# Exploring an antibody interface with YifE

The target is the UPF0438 protein YifE from Gallaecimonas: MNSFMSGKKFFDDLNYPRGFQRSGDFTITEANVLTDKGMGMHLLASGQREPMTSDEQRFVSVCRGEVPASSVEEKVWMKYLNRITQRRHIYTICDAPARNGTPDFDTSDSSDE

The starting antibody Fv, with heavy (H:) and light (L:) chains each numbered sequentially: VH: QVQLQESGPGLVKPSETLSLTCTVSGFSVSDGYWHWVRQAPGKGLEWLGVILDEENTYYNTPFTSRLTISVDTSKNQFSLKLSSVTAADTAVYYCARESEEGLDHWGQGTLVTVSS VL: EIVLTQSPDFQSVTPKEKVTITCRASQSVSNFLHWYQQKPDQSPKLLIKHADTLHSGIPSRFSGSGSGTDFTLTINSLEAEDAATYYCQQASSDQFTFGQGTKLEIK

The predicted pose of the binder on its target:
């Protein structure tokens, strides 16, 4: 009923320092969904919040790759994740005229923040 | 280039269903978000709703019980049905595309008059 | 429900003057506020997205500002073709709302 709400707006200052809406990546509707529901979606996707509604349960299954994205929240979240991954790869390619190594994919450092 | 064209009956009787179609050319209806907006004579713009895909629609709250927006990908069209119309539903009806740039493409609008 | 109230409803203006139109939201919309221009007998046209960013092809004499509840559209040096009705529009999670409009006429 209040699926994905957290009482906080969602921002990604690292990848979208001017906000989702000013990035050219998201429509008005998509940017709204991310800003209003993105914190809830983030917490669900990371396992920090247990899904309480059927919509949230389905969202978690999509994040695990068990079912394809269908709802607007699922599609927008997957679009967002795809874009932040692409931004890292594009930055690495553009930053080095000579071939750089692959992006850093070691996730062990993030466990203590 | 993206073009939108509204079509449908210009006259609808009270209590009947108003039905309009927006034909999209130059862009796939599957790849955009599609809005209906209306404007009563001499009045301002009123948002009616948006269809994101076959499974996802949002409606302006007062219209939730009377309004259906749908998409037909095989015809590259999206449609509006507004039931139980009254004279208050007389308006120019616009279809519009939502992209990352906003509501950046609009149809020319079609006048629908509700009268006996 | 979010209500947008524009001021003024109508303004008659002289070319080259600076024109300011305001839009007040009944609750915060952050920067999800957009401005449209509608000339007589024409469809609306997007001017400004996200409170302050000009849409492609819009002349630089147009500008927008504001955040939260109070927003302003400015036309810095009015031209004759700017005679139109201007609408603010907010977008929240699942609702879009237009202001009542501000009509500008050229003296």
């Amino acid at each position: 009923m209040n699926s994905f709400m957290s009482g906080k707006k969602f921002f990604d200052d690292l990848n979208y320092p001017r906000g989702f809406q000013r990035s050219g990546d998201f429509t008005i509707t998509e940017a709204n969904v991310l800003t209003d529901k993105g914190m809830g979606m983030h917490l669900l996707a990371s396992g920090q919040r247990e899904p309480m509604t059927s919509d949230e349960q389905r969202f978690v299954s999509v994040c695990r790759g068990e079912v394809p994205a269908s709802s607007v929240e699922e599609k927008v979240w997957m679009k967002y994740l795809n874009r932040i991954t692409q931004r890292r790869h594009i930055y690495t390619i553009c930053d080095a005229p000579a071939r750089n190594g692959t992006p850093d994919f070691d996730t062990s450092d993030s466990s203590d923040e | 280039q993206v073009q939108l064209q509204e079509s449908g009956p210009g006259l609808v009787k009270p209590s009947e269903t108003l039905s309009l179609t927006c034909t999209v050319s130059g862009f796939s209806v599957s790849d955009g978000y599609w809005h209906w907006v209306r404007q009563a004579p001499g009045k301002g713009l009123e948002w009616l709703g948006v269809i994101l895909d076959e499974e996802n629609t949002y409606y302006n709250t007062p219209f939730t019980s009377r309004l259906t927006i749908s998409v037909d990908t095989s015809k590259n069209q999206f449609s509006l049905k507004l039931s139980s119309v009254t004279a208050a539903d007389t308006a120019v009806y616009y279809c519009a595309r939502e992209s990352e740039e906003g509501l950046d493409h609009w149809g020319q609008g079609t006048l629908v008059t509700v009268s006996s | 429900e979010i209500v947008l109230t524009q001021s003024p409803d109508f303004q008659s203006v002289t070319p080259k003057e600076k024109v300011t139109i305001t839009c007040r939201a009944s609750q915060s919309v952050s920067n999800f506020l957009h401005w449209y221009q509608q000339k007589p007998d024409q469809s609306p046209k997007l001017l400004i997205k996200h409170a302050d960013t000009l849409h492609s092809g819009i002349p630089s004499r147009f500008s927008g500002s504001g955040s939260g509840t109070d927003f302003t559209l400015t036309i810095n040096s009015l031209e004759a073709e700017d005679a139109a009705t201007y609408y603010c529009q907010q977008a929240s999670s699942d609702q879009f709302t237009f202001g009542q409009g501000t009509k500008l006429e050229i003296k």

All structures and binding effects here are computed rather than measured, so they may be mistaken.

## The heavy-chain loops and their neighbours

What does H:D53G/H:N56S/H:S99I do to the starting design?

Result: Predicted affinity decreases. Originally, H:Asp53 forms a salt bridge with target Lys75, while H:Asn56 hydrogen-bonds to the target's Ser70 backbone and rests against Ser71 and Val72. H:Ser99 makes little contact. The mutant cannot be placed reliably; losing the charge pair is one possible cause.

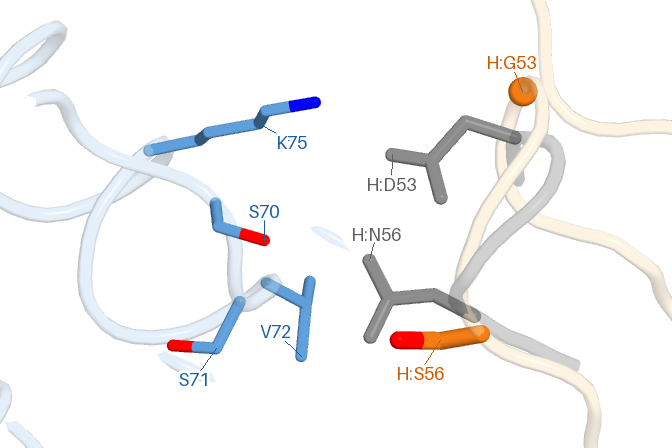
H:N56S/H:D53G overlaid on the earlier pose, with old side chains gray, new ones orange, and target Ser70, Ser71, Val72 and Lys75 blue. Dashes in these pictures mark polar contacts in a single prediction; only those that persist from model to model count as bonds in the text.

How does H:Y33T/H:S99N/H:E100Q fare?

Result: It scores below the start, with no dependable pose. H:Tyr33 lies against target Thr27, Thr29 and Glu30 and hydrogen-bonds to the last, while H:Glu100 covers target Gly24 through Phe26. Threonine probably lacks the ring's reach, though the other replacements may contribute.

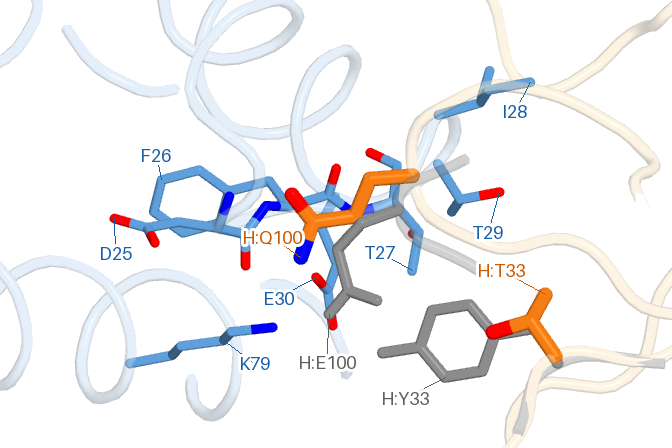
H:E100Q/H:Y33T on the earlier pose, beside target Asp25 through Glu30.

What about H:E100K alone?

Result: The charge reversal is expected to hurt. Glutamate's contacts with target Gly24 through Phe26 give way to an uncertain pose. Target Lys79 and Arg83 lie nearby and might repel a lysine.

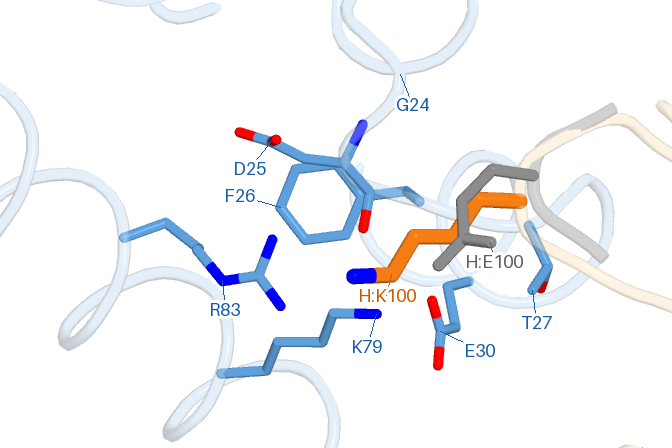
H:E100K on the earlier pose, near target Gly24 through Thr27, Lys79 and Arg83.

What happens with H:D53W?

Result: By the model, this mutant is less likely to bind, and its placement is unresolved. Tryptophan cannot reproduce the salt bridge to target Lys75, and its bulk may also be hard to accommodate.

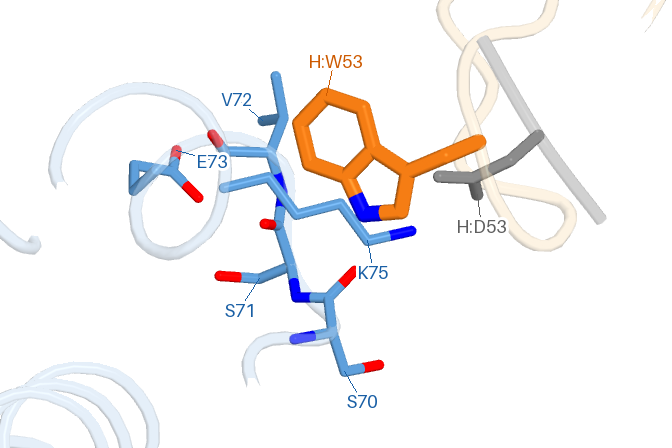
H:D53W on the earlier pose, with target Ser70 through Glu73 and Lys75.

Where does H:Y33N/H:E98Q/L:S92Q land?

Result: It scores below the start and has no convincing pose. H:Glu98 hydrogen-bonds to target Thr27 and Thr29 and to the backbone of Ile28 and Thr29, a network that neutral glutamine may hold less well. The H:Tyr33 ring also disappears, and the fate of L:Ser92's backbone bond to target Asn32 is unknown.

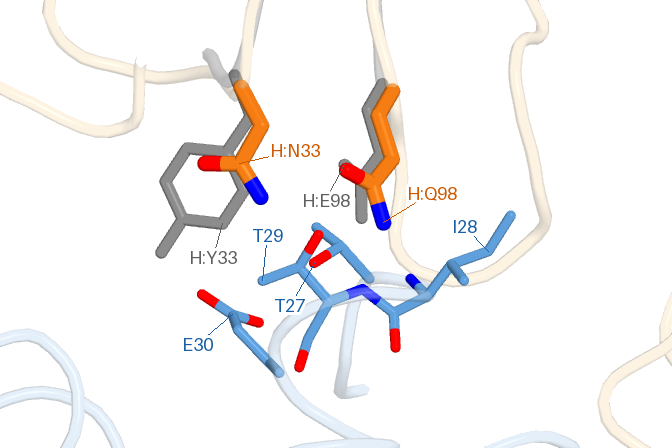
H:E98Q/H:Y33N on the earlier pose, facing target Thr27 through Glu30.

What is the effect of H:Y33F/H:E55D/L:F96D?

Result: Predicted affinity falls, and no clear pose emerges. Phenylalanine lacks a hydroxyl to offer target Glu30, and aspartate shortens the H:Glu55 side chain that bonds to target Ser70. L:F96D puts a charge where a ring meets hydrophobic target Ile28. Any of these could be responsible.

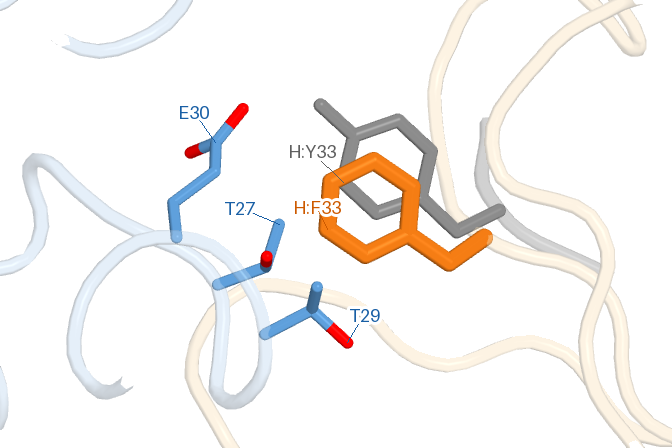
H:Y33F on the earlier pose, with target Thr27, Thr29 and Glu30.

## The interface rim and the light-chain loops

How does H:Y58L/H:L103I/L:T53E compare?

Result: It scores far above the start and becomes the best design so far, so all three replacements carry forward. H:Leu58 gives up the tyrosine's contact with target Val72. H:Ile103 and L:Glu53, like their predecessors, only graze target Ile28 and Arg22, respectively. Elsewhere, L:His50 gains a backbone hydrogen bond to that arginine. Extra negative charge nearby may help, but the contacts do not explain so large a gain.

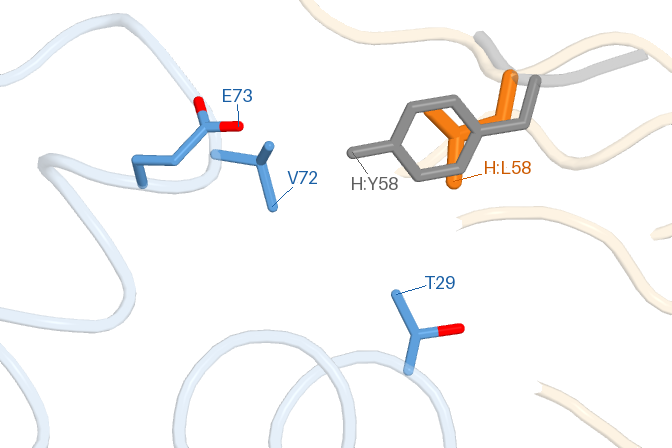
H:Y58L beside target Thr29, Val72 and Glu73.

What does adding H:N56S/L:F32Y/L:S92T do?

Result: Predicted affinity drops sharply. H:Ser56 keeps the bond to the target's Ser70 backbone but loses the asparagine's contacts with target Ser71 and Val72. Meanwhile, L:Tyr32 adds hydrogen bonds to target Gln21, Ala31 and Thr35, L:Thr92 bonds through its backbone to target Asn32, and L:Ser93 picks up target Val33 and Asp36. New hydrogen bonds must repay the cost of displacing water, and these may not offset the heavy-chain loss.

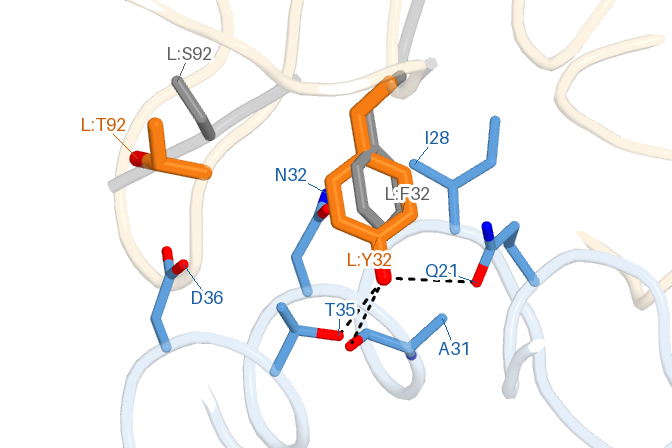
L:F32Y/L:S92T with target Gln21, Ala31, Asn32, Thr35 and Asp36.

And H:D53Q/L:N31H/L:F96N?

Result: This combination is expected to hurt badly, and its pose is uncertain. It removes the charge paired with target Lys75, alters a hydrogen-bond partner of target Gln21, and takes a ring away from target Ile28. Their separate costs cannot be read from this mutant.

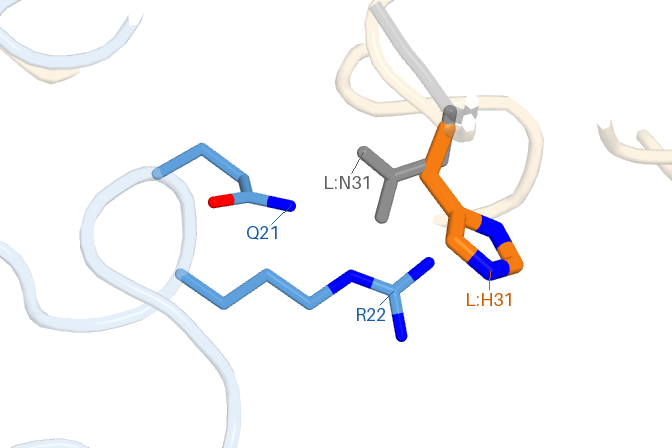
L:N31H on the earlier pose, next to target Gln21 and Arg22.

What follows from H:L52E/L:N31R/L:F32L?

Result: The mutant scores far below the best design so far, with no trustworthy placement. H:Leu52 sits against target Thr29 and Val72, probably a poor setting for a charge. L:Arg31 may repel target Arg22, and leucine may not match the L:Phe32 ring's fit against target Gln21, Ala31 and Asn32.

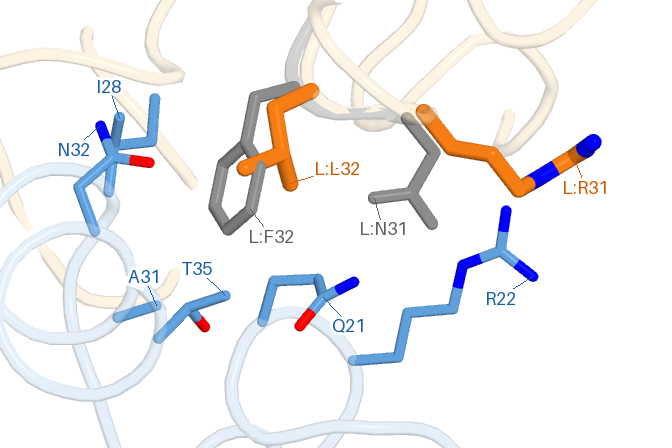
L:F32L/L:N31R on the earlier pose, around target Gln21, Arg22, Ala31 and Asn32.

## Along the target helix from Ile28 to Asp36

What does H:Y33K do by itself?

Result: The model makes binding much less likely and finds no reliable pose. A flexible lysine apparently cannot stand in for the tyrosine against target Thr27, Thr29 and Glu30, even though its charge complements the glutamate.

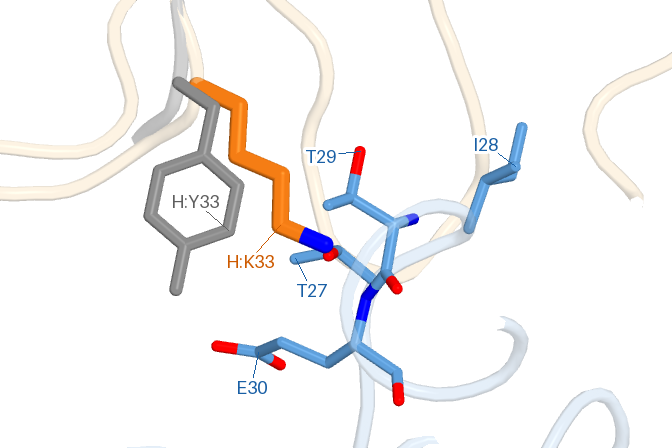
H:Y33K on the earlier pose, alongside target Thr27 through Glu30.

How does L:S93G fare?

Result: Predicted affinity increases, and the replacement is kept. Serine only brushes target Asp36, whereas glycine's backbone hydrogen-bonds to target Asn32 and Asp36, although L:Ala91 loses its own bond to that asparagine. Glycine's flexibility may let the loop settle better against the helix.

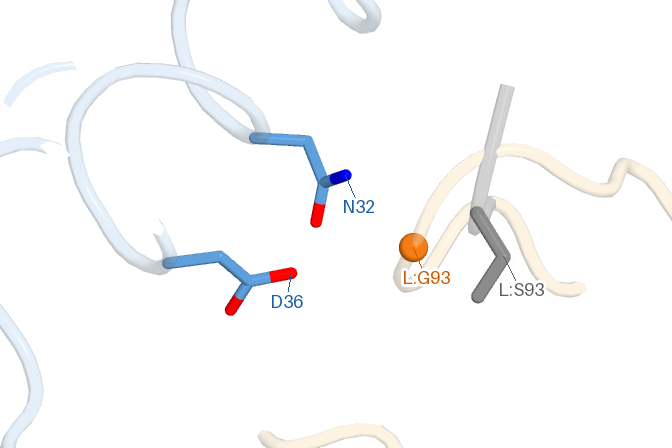
L:S93G with target Asn32 and Asp36.

## Around target Lys75 and Arg22

What happens with H:D53Q alone?

Result: It scores far below the best design so far, and the pose is unresolved. Glutamine can hydrogen-bond but cannot replace aspartate's salt bridge to target Lys75. Together with the tryptophan mutant, this suggests that charge matters here.

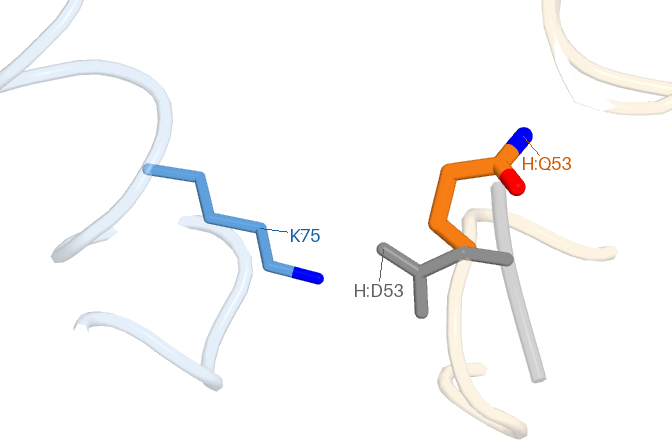
H:D53Q on the earlier pose, opposite target Lys75.

What about L:N31D?

Result: It is expected to help, and joins the best design so far. Aspartate retains asparagine's packing and hydrogen bond with target Gln21 and adds a salt bridge to target Arg22. The likely benefit is a complementary charge with almost no change in shape.

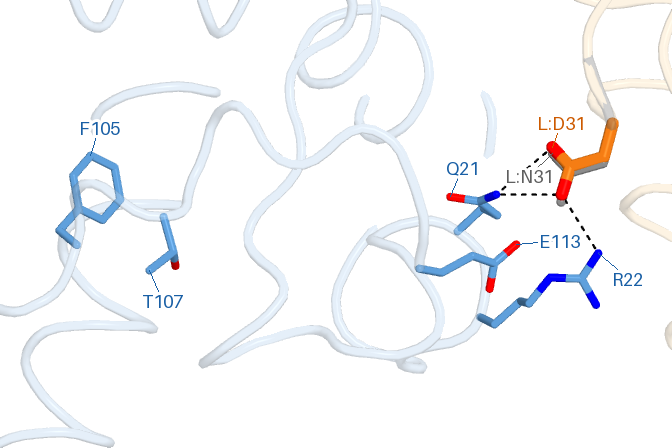
L:N31D near target Gln21 and Arg22.

## The start of the helix and its flanks

How does H:E98N compare?

Result: Predicted affinity decreases steeply, with no credible pose. Glutamate bonds to target Thr27 and Thr29 and to the backbone where the helix begins. Exposed amide groups in a helix's first turn welcome negative charge, so asparagine probably lacks both the charge and the reach for this site.

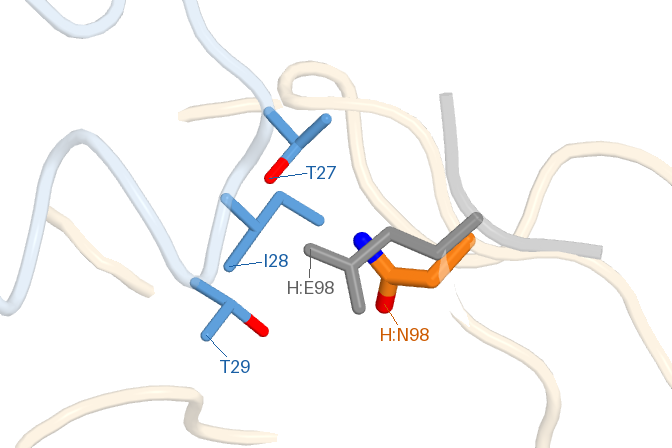
H:E98N on the earlier pose, with target Thr27, Ile28 and Thr29.

What does H:Y33N/H:E55Q/L:H50V do?

Result: Binding is far less likely, by the model. None of the new residues holds a steady contact. Gone are H:Tyr33's contacts at the helix start, H:Glu55's bonds to target Ser70 and Lys75, and L:His50's contacts with target Gln21 and Arg22. Unchanged H:Glu100 also loses a salt bridge to target Lys79 and leaves the vicinity of target Glu30, suggesting a broader shift.

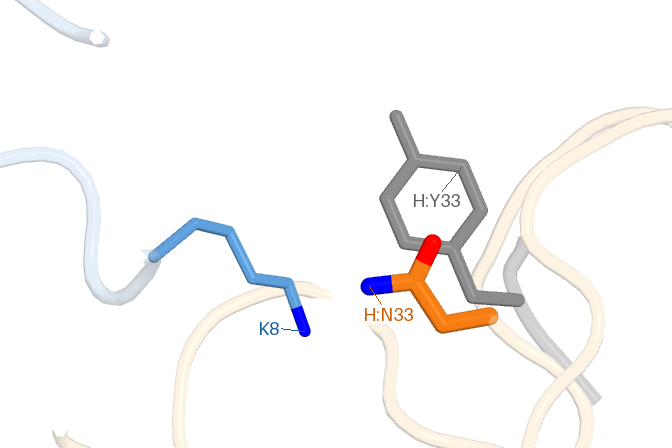
H:Y33N with the old binder laid onto the new pose, near target Lys8.

## What YifE wants from a binder

The best design overall carries H:Y58L/H:L103I/L:N31D/L:T53E/L:S93G and scores far above the start, with a confidently predicted interface.

Its sequence is: VH: QVQLQESGPGLVKPSETLSLTCTVSGFSVSDGYWHWVRQAPGKGLEWLGVILDEENTLYNTPFTSRLTISVDTSKNQFSLKLSSVTAADTAVYYCARESEEGIDHWGQGTLVTVSS VL: EIVLTQSPDFQSVTPKEKVTITCRASQSVSDFLHWYQQKPDQSPKLLIKHADELHSGIPSRFSGSGSGTDFTLTINSLEAEDAATYYCQQASGDQFTFGQGTKLEIK

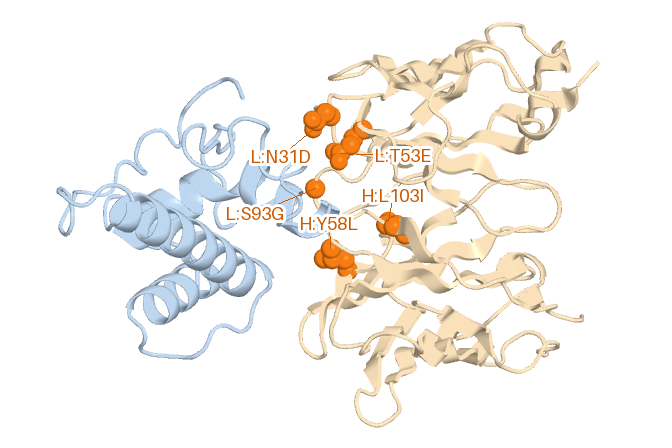
The whole final complex, with the target pale blue, the binder pale orange, and side chains that differ from the start as orange spheres.

The predictions favor well-placed acidic side chains: H:Asp53 at target Lys75, L:Asp31 at target Arg22, and H:Glu98 at the helix start. They also prefer H:Glu100 to lysine near target Lys79, the aromatic H:Tyr33 against target Thr27, Thr29 and Glu30, and a small, flexible L:Gly93 beside target Asn32. Single replacements support each choice.

Less directly, the models favor hydrophobic H:Leu52 on target Val72, the rings of L:Phe96 and L:Phe32 along the helix, and H:Asn56's amide against the target backbone at Ser70 and Val72. H:Y58L/H:L103I/L:T53E is supported only as a set.

They argue against neutralizing H:Asp53 or H:Glu98, putting lysine at H:33 or H:100, and assuming that more hydrogen bonds make a better design.